# Fitting a helical minibinder to a fish C-type lectin domain

This site poses a problem of mixed chemistry. Aromatic and sulfur-containing side chains lie beside acidic residues and small loop residues with exposed backbone. A binder has to cover the greasy parts without stripping water from polar groups that then find no partner.

The target is a C-type lectin domain-containing protein from Clupeocephala, a group of bony fishes. Its sequence: WTQFGSRCFAFYIQTKTWMDAETFCQTAGGNLASIHSDAEHAFIKAFINQVTGTQRTSWIGGFDAGTWLWSDGSKFNYRSWNAGEPNGCVGENCIAMNWGGANWNDWACNNQASFVCSKNL

The starting binder, a 76-residue helical design: MSEEERRAEMRRKLFLQLLGLSLELGKVAPGHMDDPDVKEVFRKAEEVKRNNASNEEIRAVIREMQRVVEEYRRRQ

Backbone model:
């Protein structure tokens, strides 16, 4: 776990579906990461780059329940979608960050990706 | 916590459960995604997401998907 502000983050390169990643984060004492500011987003991007040498596409805790929600229950008060996203395609129900090396995309939750967990201090 | 905030929190929990069941159904019925009963429960899942369904309506779809998952698991 690496601290940023009042929160801690961990990156896991092993690929999982979104739900398996969320379950993993919960067993580790957290959830898939929520992101609430440009500063948090930039930290997480730098953290992934430091570990992998690239902006690896990774699951974060956003999922579509008719509106976007964070799995940790925090308010969905920050957005960093790529241009034209979310596109609302059927089967795209979860948020991946670093899409194409950039920002967020909605993506079918059964795809496998590396992932970021977060928890409060 | 307001009544609306409490309803929203329950909605979050229900949709996480529904998402987990949807992924499980894909795992136990990989060659059967075009079967009528599989297609119908996925259609109902999408409908409750888009139609501002009540928590009771979401729970009904969860129960139906649980039943379908168990049926295909037994066929394995």
């Amino acid at each position: 776990w690496t601290q940023f502000g009042s929160r801690c983050f961990a990156f896991y390169i092993q690929t999982k579906t979104w739900m398996d990643a969320e379950t993993f984060c919960q067993t580790a004492g957290g959830n898939l990461a929520s992101i609430h500011s440009d500063a948090e987003h930039a930290f997480i991007k730098a953290f992934i780059n430091q570990v992998t040498g690239t902006q690896r596409t990774s699951w974060i805790g956003g999922f579509d329940a008719g509106t976007w929600l964070w799995s940790d229950g925090s308010k969905f008060n920050y957005r960093s979608w790529n241009a034209g996203e979310p596109n609302g395609c059927v089967g795209e129900n979860c948020i991946a960050m670093n899409w194409g090396g950039a920002n967020w995309n909605d993506w079918a939750c059964n795809n496998q990706a590396s992932f970021v967990c977060s928890k409060n201090l | 916590m307001s009544e609306e905030e409490r309803r929203a929190e329950m909605r979050r929990k229900l949709f996480l459960q529904l998402l987990g069941l949807s992924l499980e159904l894909g795992k136990v019925a990989p060659g059967h995604m075009d079967d009528p009963d599989v297609k119908e429960v996925f259609r109902k899942a999408e409908e409750v997401k888009r139609n501002n369904a009540s928590n009771e309506e979401i729970r009904a779809v969860i129960r139906e998907m649980q039943r379908v998952v168990e049926e295909y698991r037994r066929r394995q």

Every structure here is computed, and each mutation's effect is inferred from those predictions rather than measured. Each variant is built on the best design so far, the incumbent, and compared with it.

## Helix 1 and the adjoining loops

Does alanine in place of Leu19, with histidine in place of Leu23, improve binding, or is it a liability? Binder Leu19 rests on the target's Trp18, Met19 and Cys109, and Leu23 on its Cys109 and Asn110. The pair is a predicted liability and is dropped. The model cannot place this variant reliably, perhaps because hydrophobic contact is lost, though either mutation could be responsible.

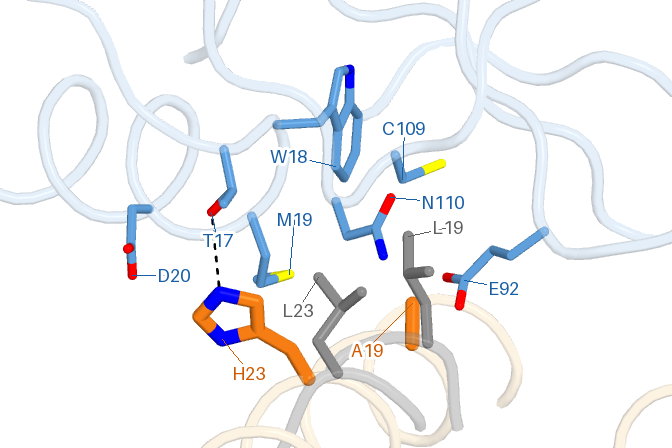
Alanine at binder position 19 and histidine at 23 near target Trp18, Met19, Cys109 and Asn110, with old side chains gray, new ones orange and target residues blue. Throughout, dashed lines are the polar contacts of just the one model drawn; the text goes by what most predictions agree on, which may be fewer bonds.

With aspartate in place of Glu9 and lysine in place of Phe42, does the binder become less sticky? Neither original residue holds a steady contact with the target. No, it is predicted to become stickier, and both mutations enter the incumbent. Lys42, on helix 2, forms a salt bridge with target Glu92, which also gains a hydrogen bond from binder Ser22 and packing from Leu23. Charge pairing is a plausible explanation, although Asp9, still out of contact, may contribute.

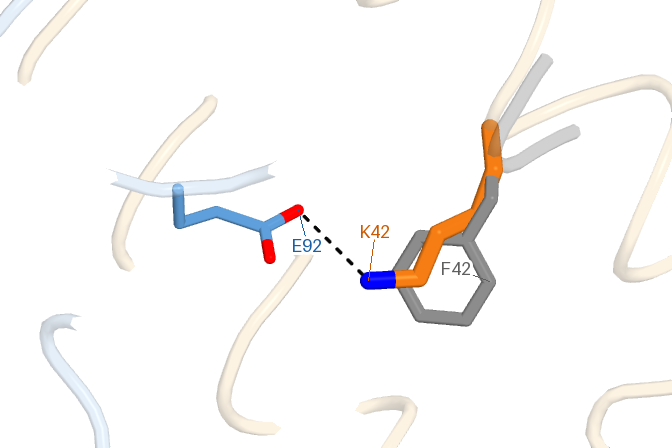
Lysine in place of binder Phe42, beside target Glu92.

Do proline in place of Glu46 and phenylalanine in place of Lys49 make the binder less effective? On helix 2, Glu46 grazes the target's Val90 and Gly91, while Lys49 lies against its Asp64, Ala65 and Gly66 and hydrogen-bonds to the Gly91 backbone. Yes, far less effective in the prediction, so neither stays. No dependable bound structure emerges. Proline may disrupt the helix, and phenylalanine cannot supply lysine's hydrogen bond.

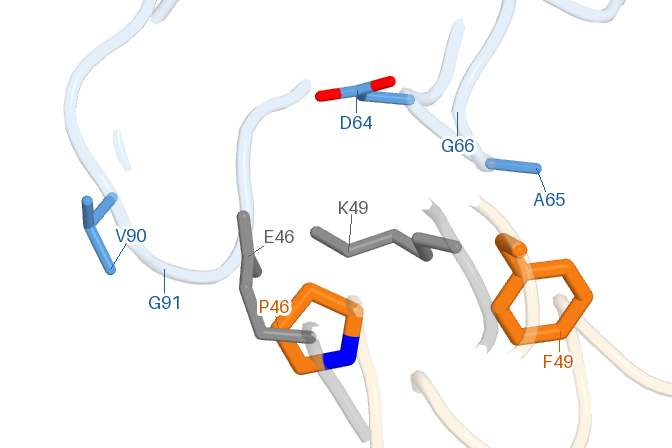
Proline at binder position 46 and phenylalanine at 49, laid onto the earlier pose near target Asp64, Ala65 and Gly91.

Should glutamate in place of Phe15, with phenylalanine in place of Leu23, go into affinity maturation? Binder Phe15 covers target Ala65, and Leu23 meets the target's Glu92, Cys109 and Asn110. No; the pair seems to undermine computed binding severely. The variant's placement is uncertain. An acid may sit badly near target Asp64, or the ring at 23 may be too bulky.

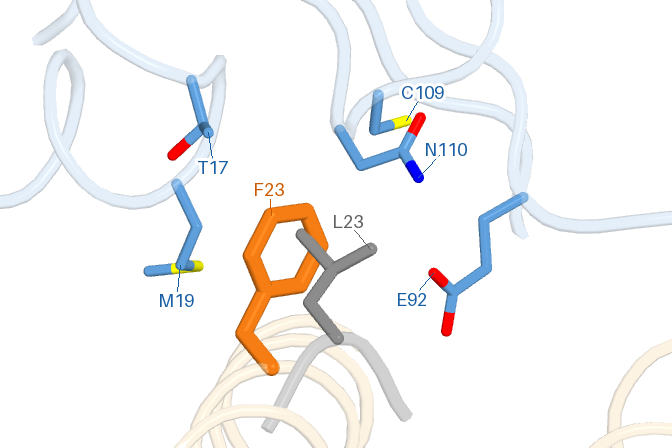
Phenylalanine in place of binder Leu23, near target Glu92, Cys109 and Asn110.

Does lysine in place of Phe15, with serine in place of Glu46, help or hurt? These binder residues respectively cover target Ala65 and brush target Val90 and Gly91. Predicted binding suffers, and the incumbent stands. Lys15 packs against Ala65 and hydrogen-bonds to its backbone, while Ser46 has no lasting contact. Binder Lys49 gains salt bridges to target Asp64 and Glu92 but loses its bond to Gly91. Binder Ser22 also lets go of Glu92, and Arg12 of target Phe63. The new polar contacts apparently fail to repay the losses.

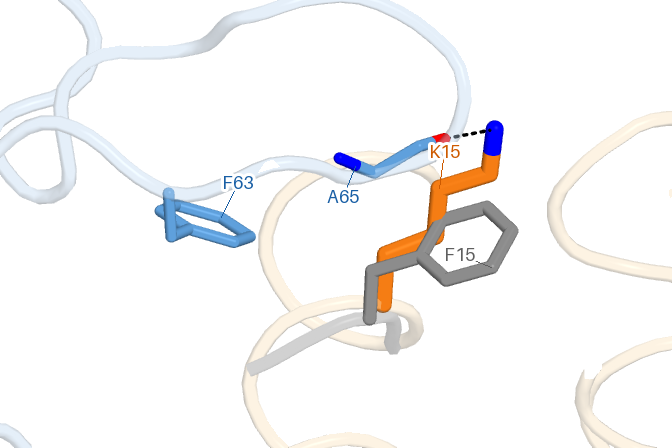
Lysine in place of binder Phe15, near target Phe63 and Ala65.

## The scaffold and the central patch

With alanine in place of Pro30 and leucine in place of Asn55, does the binder lose stickiness? Pro30 sits in a binder loop and Asn55 in helix 3, neither in steady contact with the target. No, it gains in the model, and both mutations are carried forward. The new residues also stay clear of the target, while binder Leu23 leaves target Asn110 and binder Lys27 loses a salt bridge with target Asp20. These contacts don't explain the gain; an effect on the binder's own fold is possible.

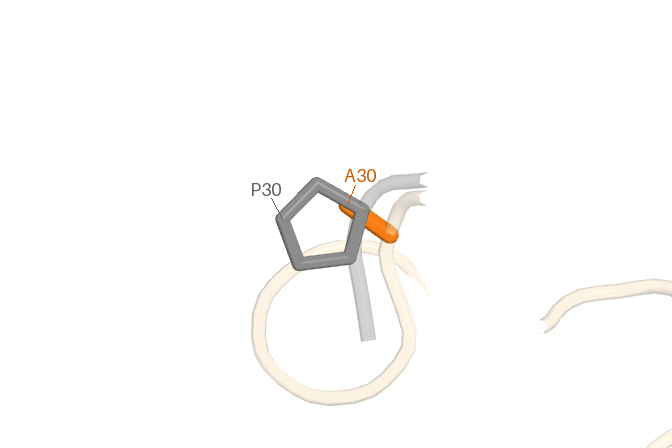
Alanine in place of binder Pro30, with no target residue close enough to draw.

Do phenylalanine in place of Leu19 and isoleucine in place of Lys49 render the binder less effective? Binder Leu19 now nestles among the target's Trp18, Met19, Phe63, Glu92 and Cys109, and Lys49 touches its Ala65. Yes, predicted binding falls sharply, and both are discarded. The model finds no convincing arrangement. The ring may crowd the patch, or the loss of a positive charge near the target's acids may be costly.

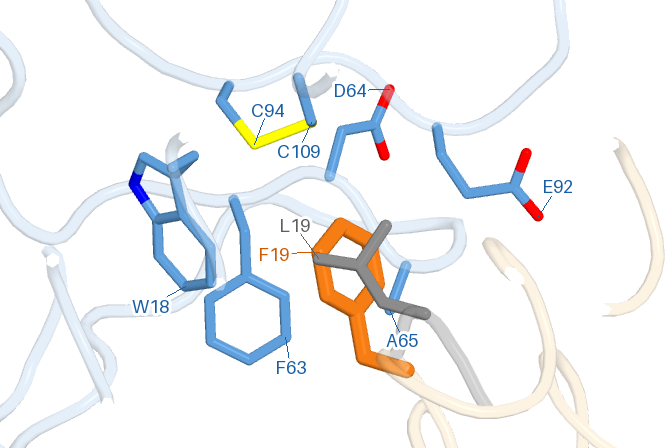
Phenylalanine in place of binder Leu19, near target Trp18, Phe63, Glu92 and Cys109.

Are lysine in place of Arg12 and asparagine in place of Lys42 worth taking forward? Binder Arg12 lies against target Leu69 and Gly73 and hydrogen-bonds to the backbone of target Ser71; Lys42 pairs with target Glu92. No; together they greatly weaken modelled binding and leave the pose in doubt. Asparagine cannot form a salt bridge, and lysine lacks arginine's flat guanidinium group, but this variant cannot separate those effects.

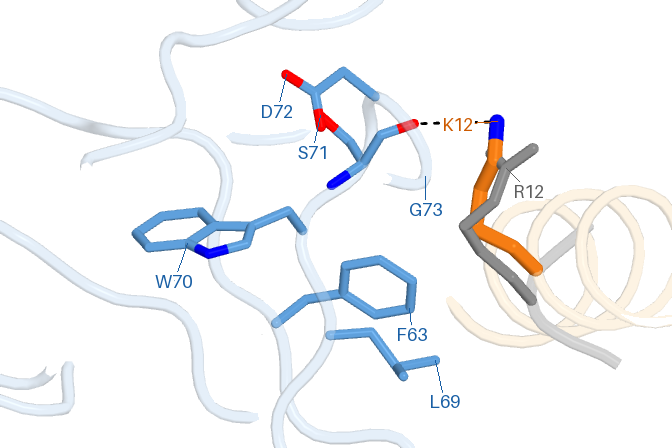
Lysine in place of binder Arg12, near target Leu69, Ser71 and Gly73.

Is phenylalanine in place of Leu19, with valine in place of Leu23, an improvement or a liability? Both binder leucines touch target Glu92 and Cys109, and Leu19 also reaches the target's Trp18, Met19 and Phe63. It is a serious predicted liability and is set aside. Again no reliable complex forms. Both variants carrying Phe19 fare badly, suggesting that shape matters alongside hydrophobicity, though each includes another mutation.

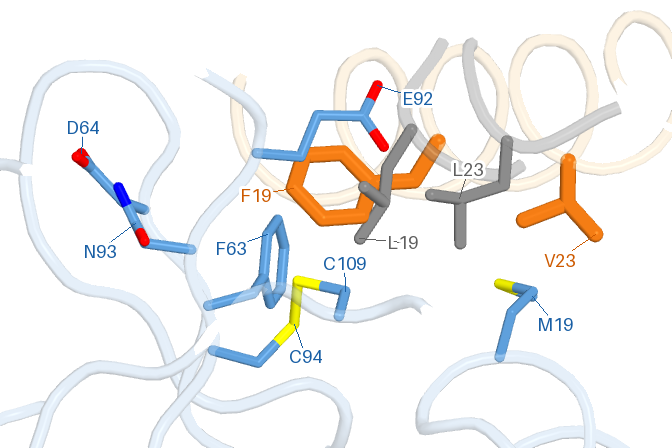
Phenylalanine at binder position 19 and valine at 23, near target Met19, Phe63, Glu92 and Cys109.

With arginine in place of Leu16 and tryptophan in place of Gly20, does the binder become less sticky? Binder Leu16 contacts the target's Trp18, Met19 and Phe63, while Gly20 just skims its Met19. Yes, much less sticky by prediction, so the incumbent stays. The model cannot settle on a pose. Arginine would bring charge onto a greasy surface, and tryptophan may need room that isn't there.

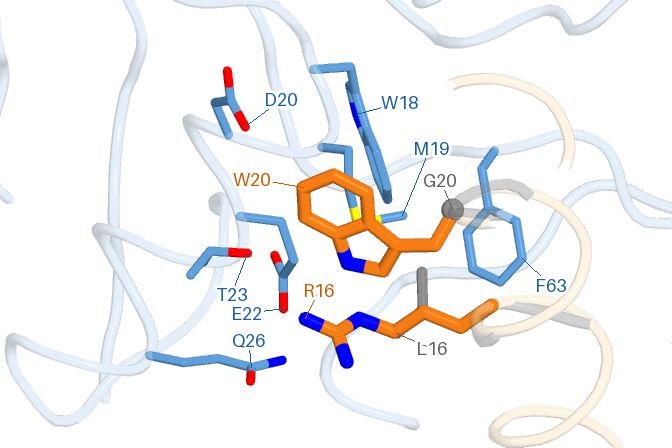
Arginine at binder position 16 and tryptophan at 20, laid onto the earlier pose near target Trp18, Met19 and Phe63.

## The early turns of helix 1

Do glutamate in place of Arg12 and leucine in place of Lys49 make the binder less effective? Binder Arg12 engages the target's Leu69, Ser71 and Gly73, and Lys49 its Ala65. Yes, far less effective as modelled, and neither is kept. There is no trustworthy structure to inspect, but removing positive charges and adding a negative one probably suits this acidic site poorly.

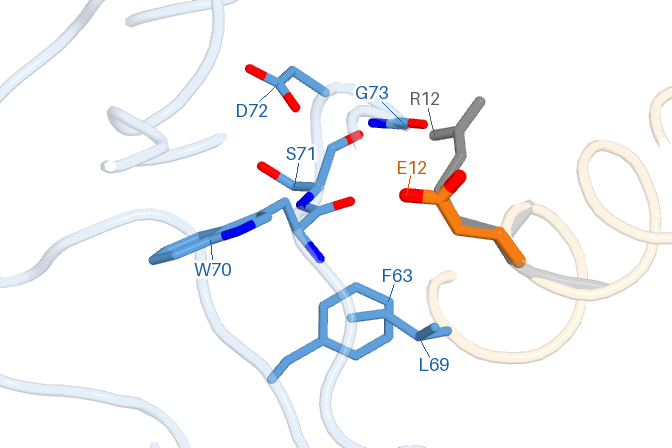
Glutamate in place of binder Arg12, laid onto the earlier pose near target Leu69, Ser71 and Gly73.

Should lysine in place of Arg12, on its own, go into affinity maturation? The arginine packs against target Leu69 and Gly73 and bonds to the target's Ser71 backbone. No; it seems to cut predicted binding steeply. Lys12 keeps those same contacts, and only binder Leu16's touch on target Met19 disappears, so the contacts explain little. Arginine's broad, planar tip may fit this loop in a way that charge alone cannot reproduce.

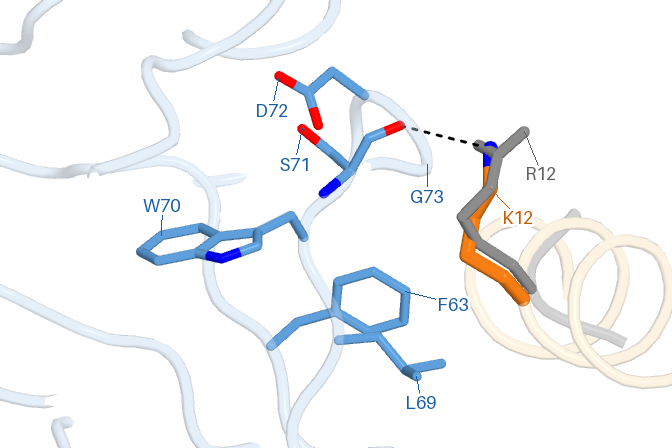
Lysine in place of binder Arg12, beside target Leu69, Ser71, Asp72 and Gly73.

Does leucine in place of Phe15, with glutamine in place of Leu16, improve binding or impair it? Binder Phe15 sits on target Ala65, and Leu16 on the target's Trp18, Met19 and Phe63. The pair impairs computed binding and is dropped. Leu15 still meets Ala65, and binder Leu23 regains target Asn110. Gln16 keeps Trp18 and Phe63 but loses Met19. A polar amide on this hydrophobic surface is a reasonable suspect, though Leu15 may share the cost.

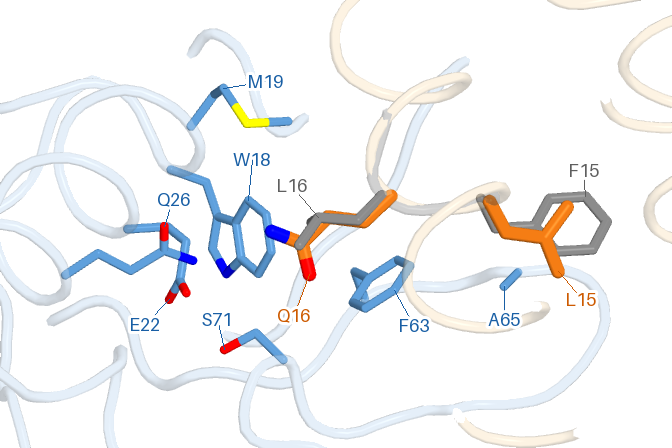
Leucine at binder position 15 and glutamine at 16, near target Trp18, Met19, Phe63 and Ala65.

With methionine in place of Phe15, is the binder less sticky? The phenylalanine's partner is target Ala65. No, it is predicted to be stickier, and Met15 joins the incumbent. Methionine keeps that contact, while binder Arg11 gains a hydrogen bond to the Ala65 backbone and binder Lys49 settles against target Asp64 and Gly66. A slimmer, flexible hydrophobic side chain may let its neighbours approach the loop more closely.

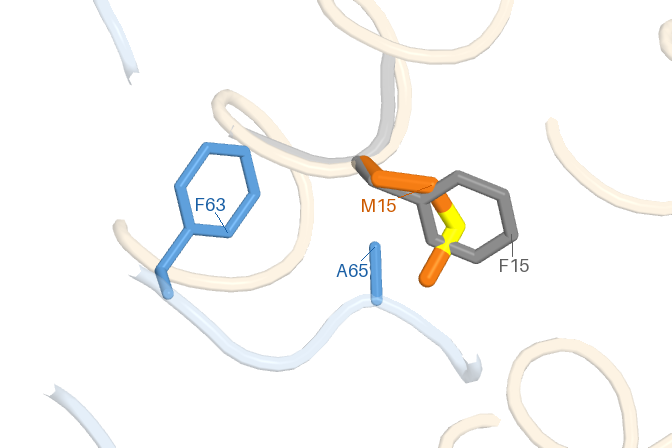
Methionine in place of binder Phe15, near target Phe63 and Ala65.

## Around the rim and across the centre

Do leucine in place of Lys49 and glutamate in place of Arg50 reduce the binder's effectiveness? Binder Lys49 lines the target's Asp64, Ala65 and Gly66 and bonds to its Gly91 backbone; Arg50 forms a salt bridge with Asp64. Yes, predicted binding weakens, and the incumbent holds. Leu49 touches Ala65 and Gly91, and Glu50 touches target Val90, but the hydrogen bond and salt bridge are gone. Packing alone seems a poor substitute along this polar edge.

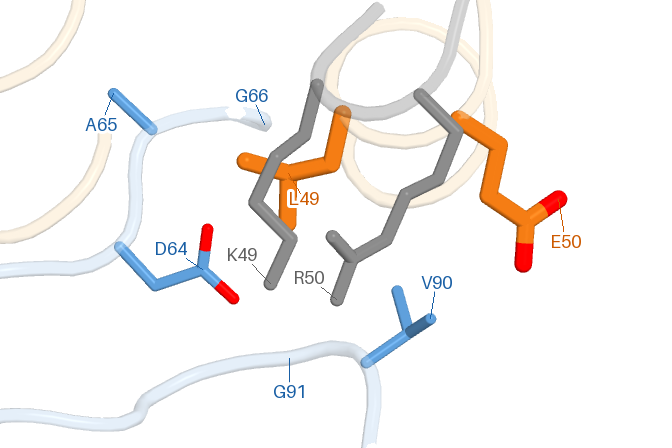
Leucine at binder position 49 and glutamate at 50, near target Asp64, Ala65, Val90 and Gly91.

Should aspartate in place of Asn52 and threonine in place of Val69 go forward? These binder residues, in a loop and helix 3 respectively, make no steady target contact. They are optional; modelled binding is about the same, and the incumbent is retained. Binder Glu46 picks up a contact with target Val90, but the new residues remain off the interface, which probably explains their tolerance.

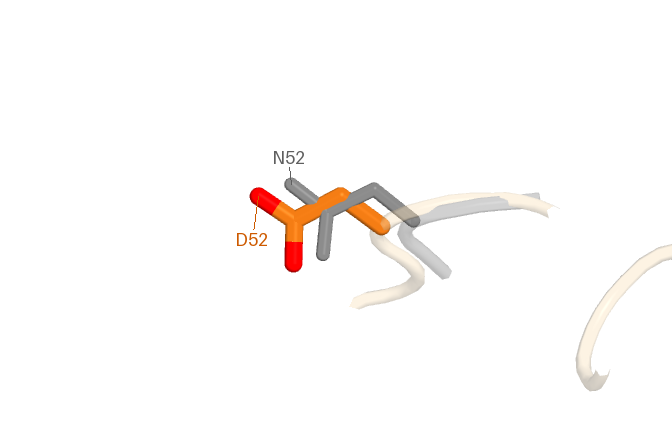
Aspartate in place of binder Asn52, with no target residue near enough to draw.

Is alanine in place of Leu19, by itself, a benefit or a liability? This binder leucine spans the target's Trp18, Met19, Phe63, Glu92 and Cys109. It is a major predicted liability and is not kept. Ala19 only grazes Glu92, which also loses binder Leu23 and the Lys42 salt bridge. Leu23 regains target Asn110 and binder Lys27 pairs with target Asp20, evidently without compensating. Leucine appears both to fill the patch and to position its neighbours.

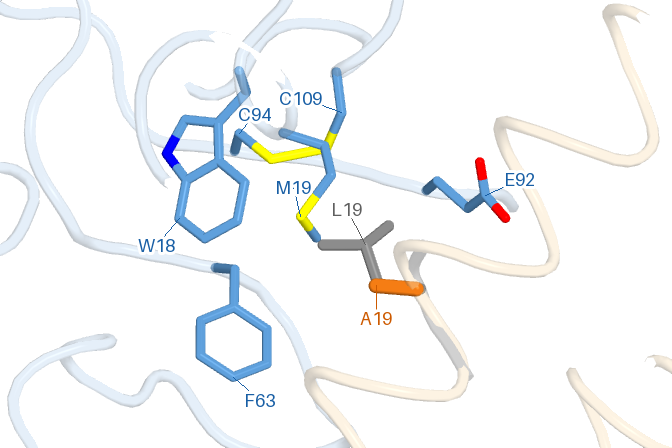
Alanine in place of binder Leu19, near target Trp18, Met19, Phe63, Glu92 and Cys109.

With tyrosine in place of Arg12, does the binder become less sticky? The arginine rests on target Leu69 and Gly73 and bonds to the target's Ser71 backbone. Yes, far less sticky in the model, so arginine stays. Tyr12 lies against target Asp72 and Gly73, giving up Leu69 and Ser71. The hydrogen bonds from binder Ser22 to target Glu92 and binder Lys49 to target Gly91 also vanish. Flatness without charge seems no more adequate here than charge without flatness.

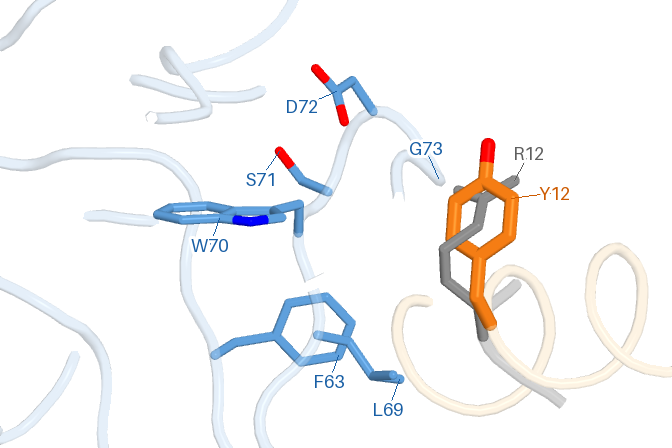
Tyrosine in place of binder Arg12, near target Leu69, Ser71, Asp72 and Gly73.

Does glutamine in place of Arg11 render the binder less effective? Binder Arg11 hydrogen-bonds to the backbone of target Ala65. Yes, predicted binding declines, and the mutation is dropped. Gln11 makes no lasting target contact, probably because the shorter, neutral side chain cannot maintain that bond.

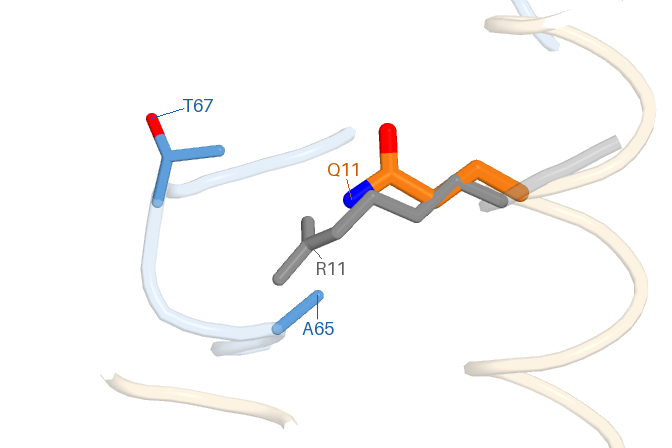
Glutamine in place of binder Arg11, near target Ala65 and Thr67.

## What this target wants

The best design carries Asp9, Met15, Ala30, Lys42 and Leu55. It is predicted to bind far better than the start, with a confidently modelled interface.

Its sequence: MSEEERRADMRRKLMLQLLGLSLELGKVAAGHMDDPDVKEVKRKAEEVKRNNASLEEIRAVIREMQRVVEEYRRRQ

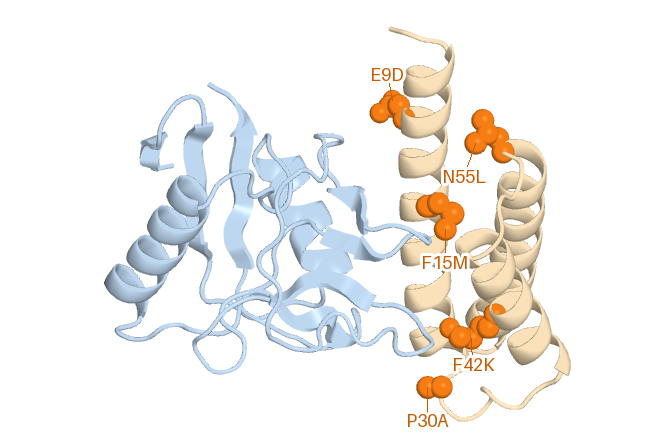
The final complex, with the target pale blue, the binder pale orange and side chains that differ from the start as orange spheres.

The predictions favor an aliphatic centre on binder helix 1. Leu19 fills the patch around target Trp18, Met19, Phe63 and Cys109, flanked by Leu16 and Leu23, whose support comes only from paired mutations. At binder position 15, flexible methionine suits target Ala65 better than phenylalanine does.

Around that centre, they favor long, basic side chains. Binder position 12 wants arginine specifically, against target Leu69, Ser71 and Gly73, and Arg11 reaches the target's Ala65 backbone. On helix 2, with less direct evidence, Lys42 pairs with target Glu92, Arg50 pairs with target Asp64, and Lys49 bonds to the target's Gly91 backbone.

The clearest things to avoid are shrinking binder Leu19, replacing Arg12 even with lysine, and trading Arg11 for glutamine. The paired mutations also caution against bulky rings or polar groups in the hydrophobic centre, proline within helix 2, and loss of positive charge facing the target's acids.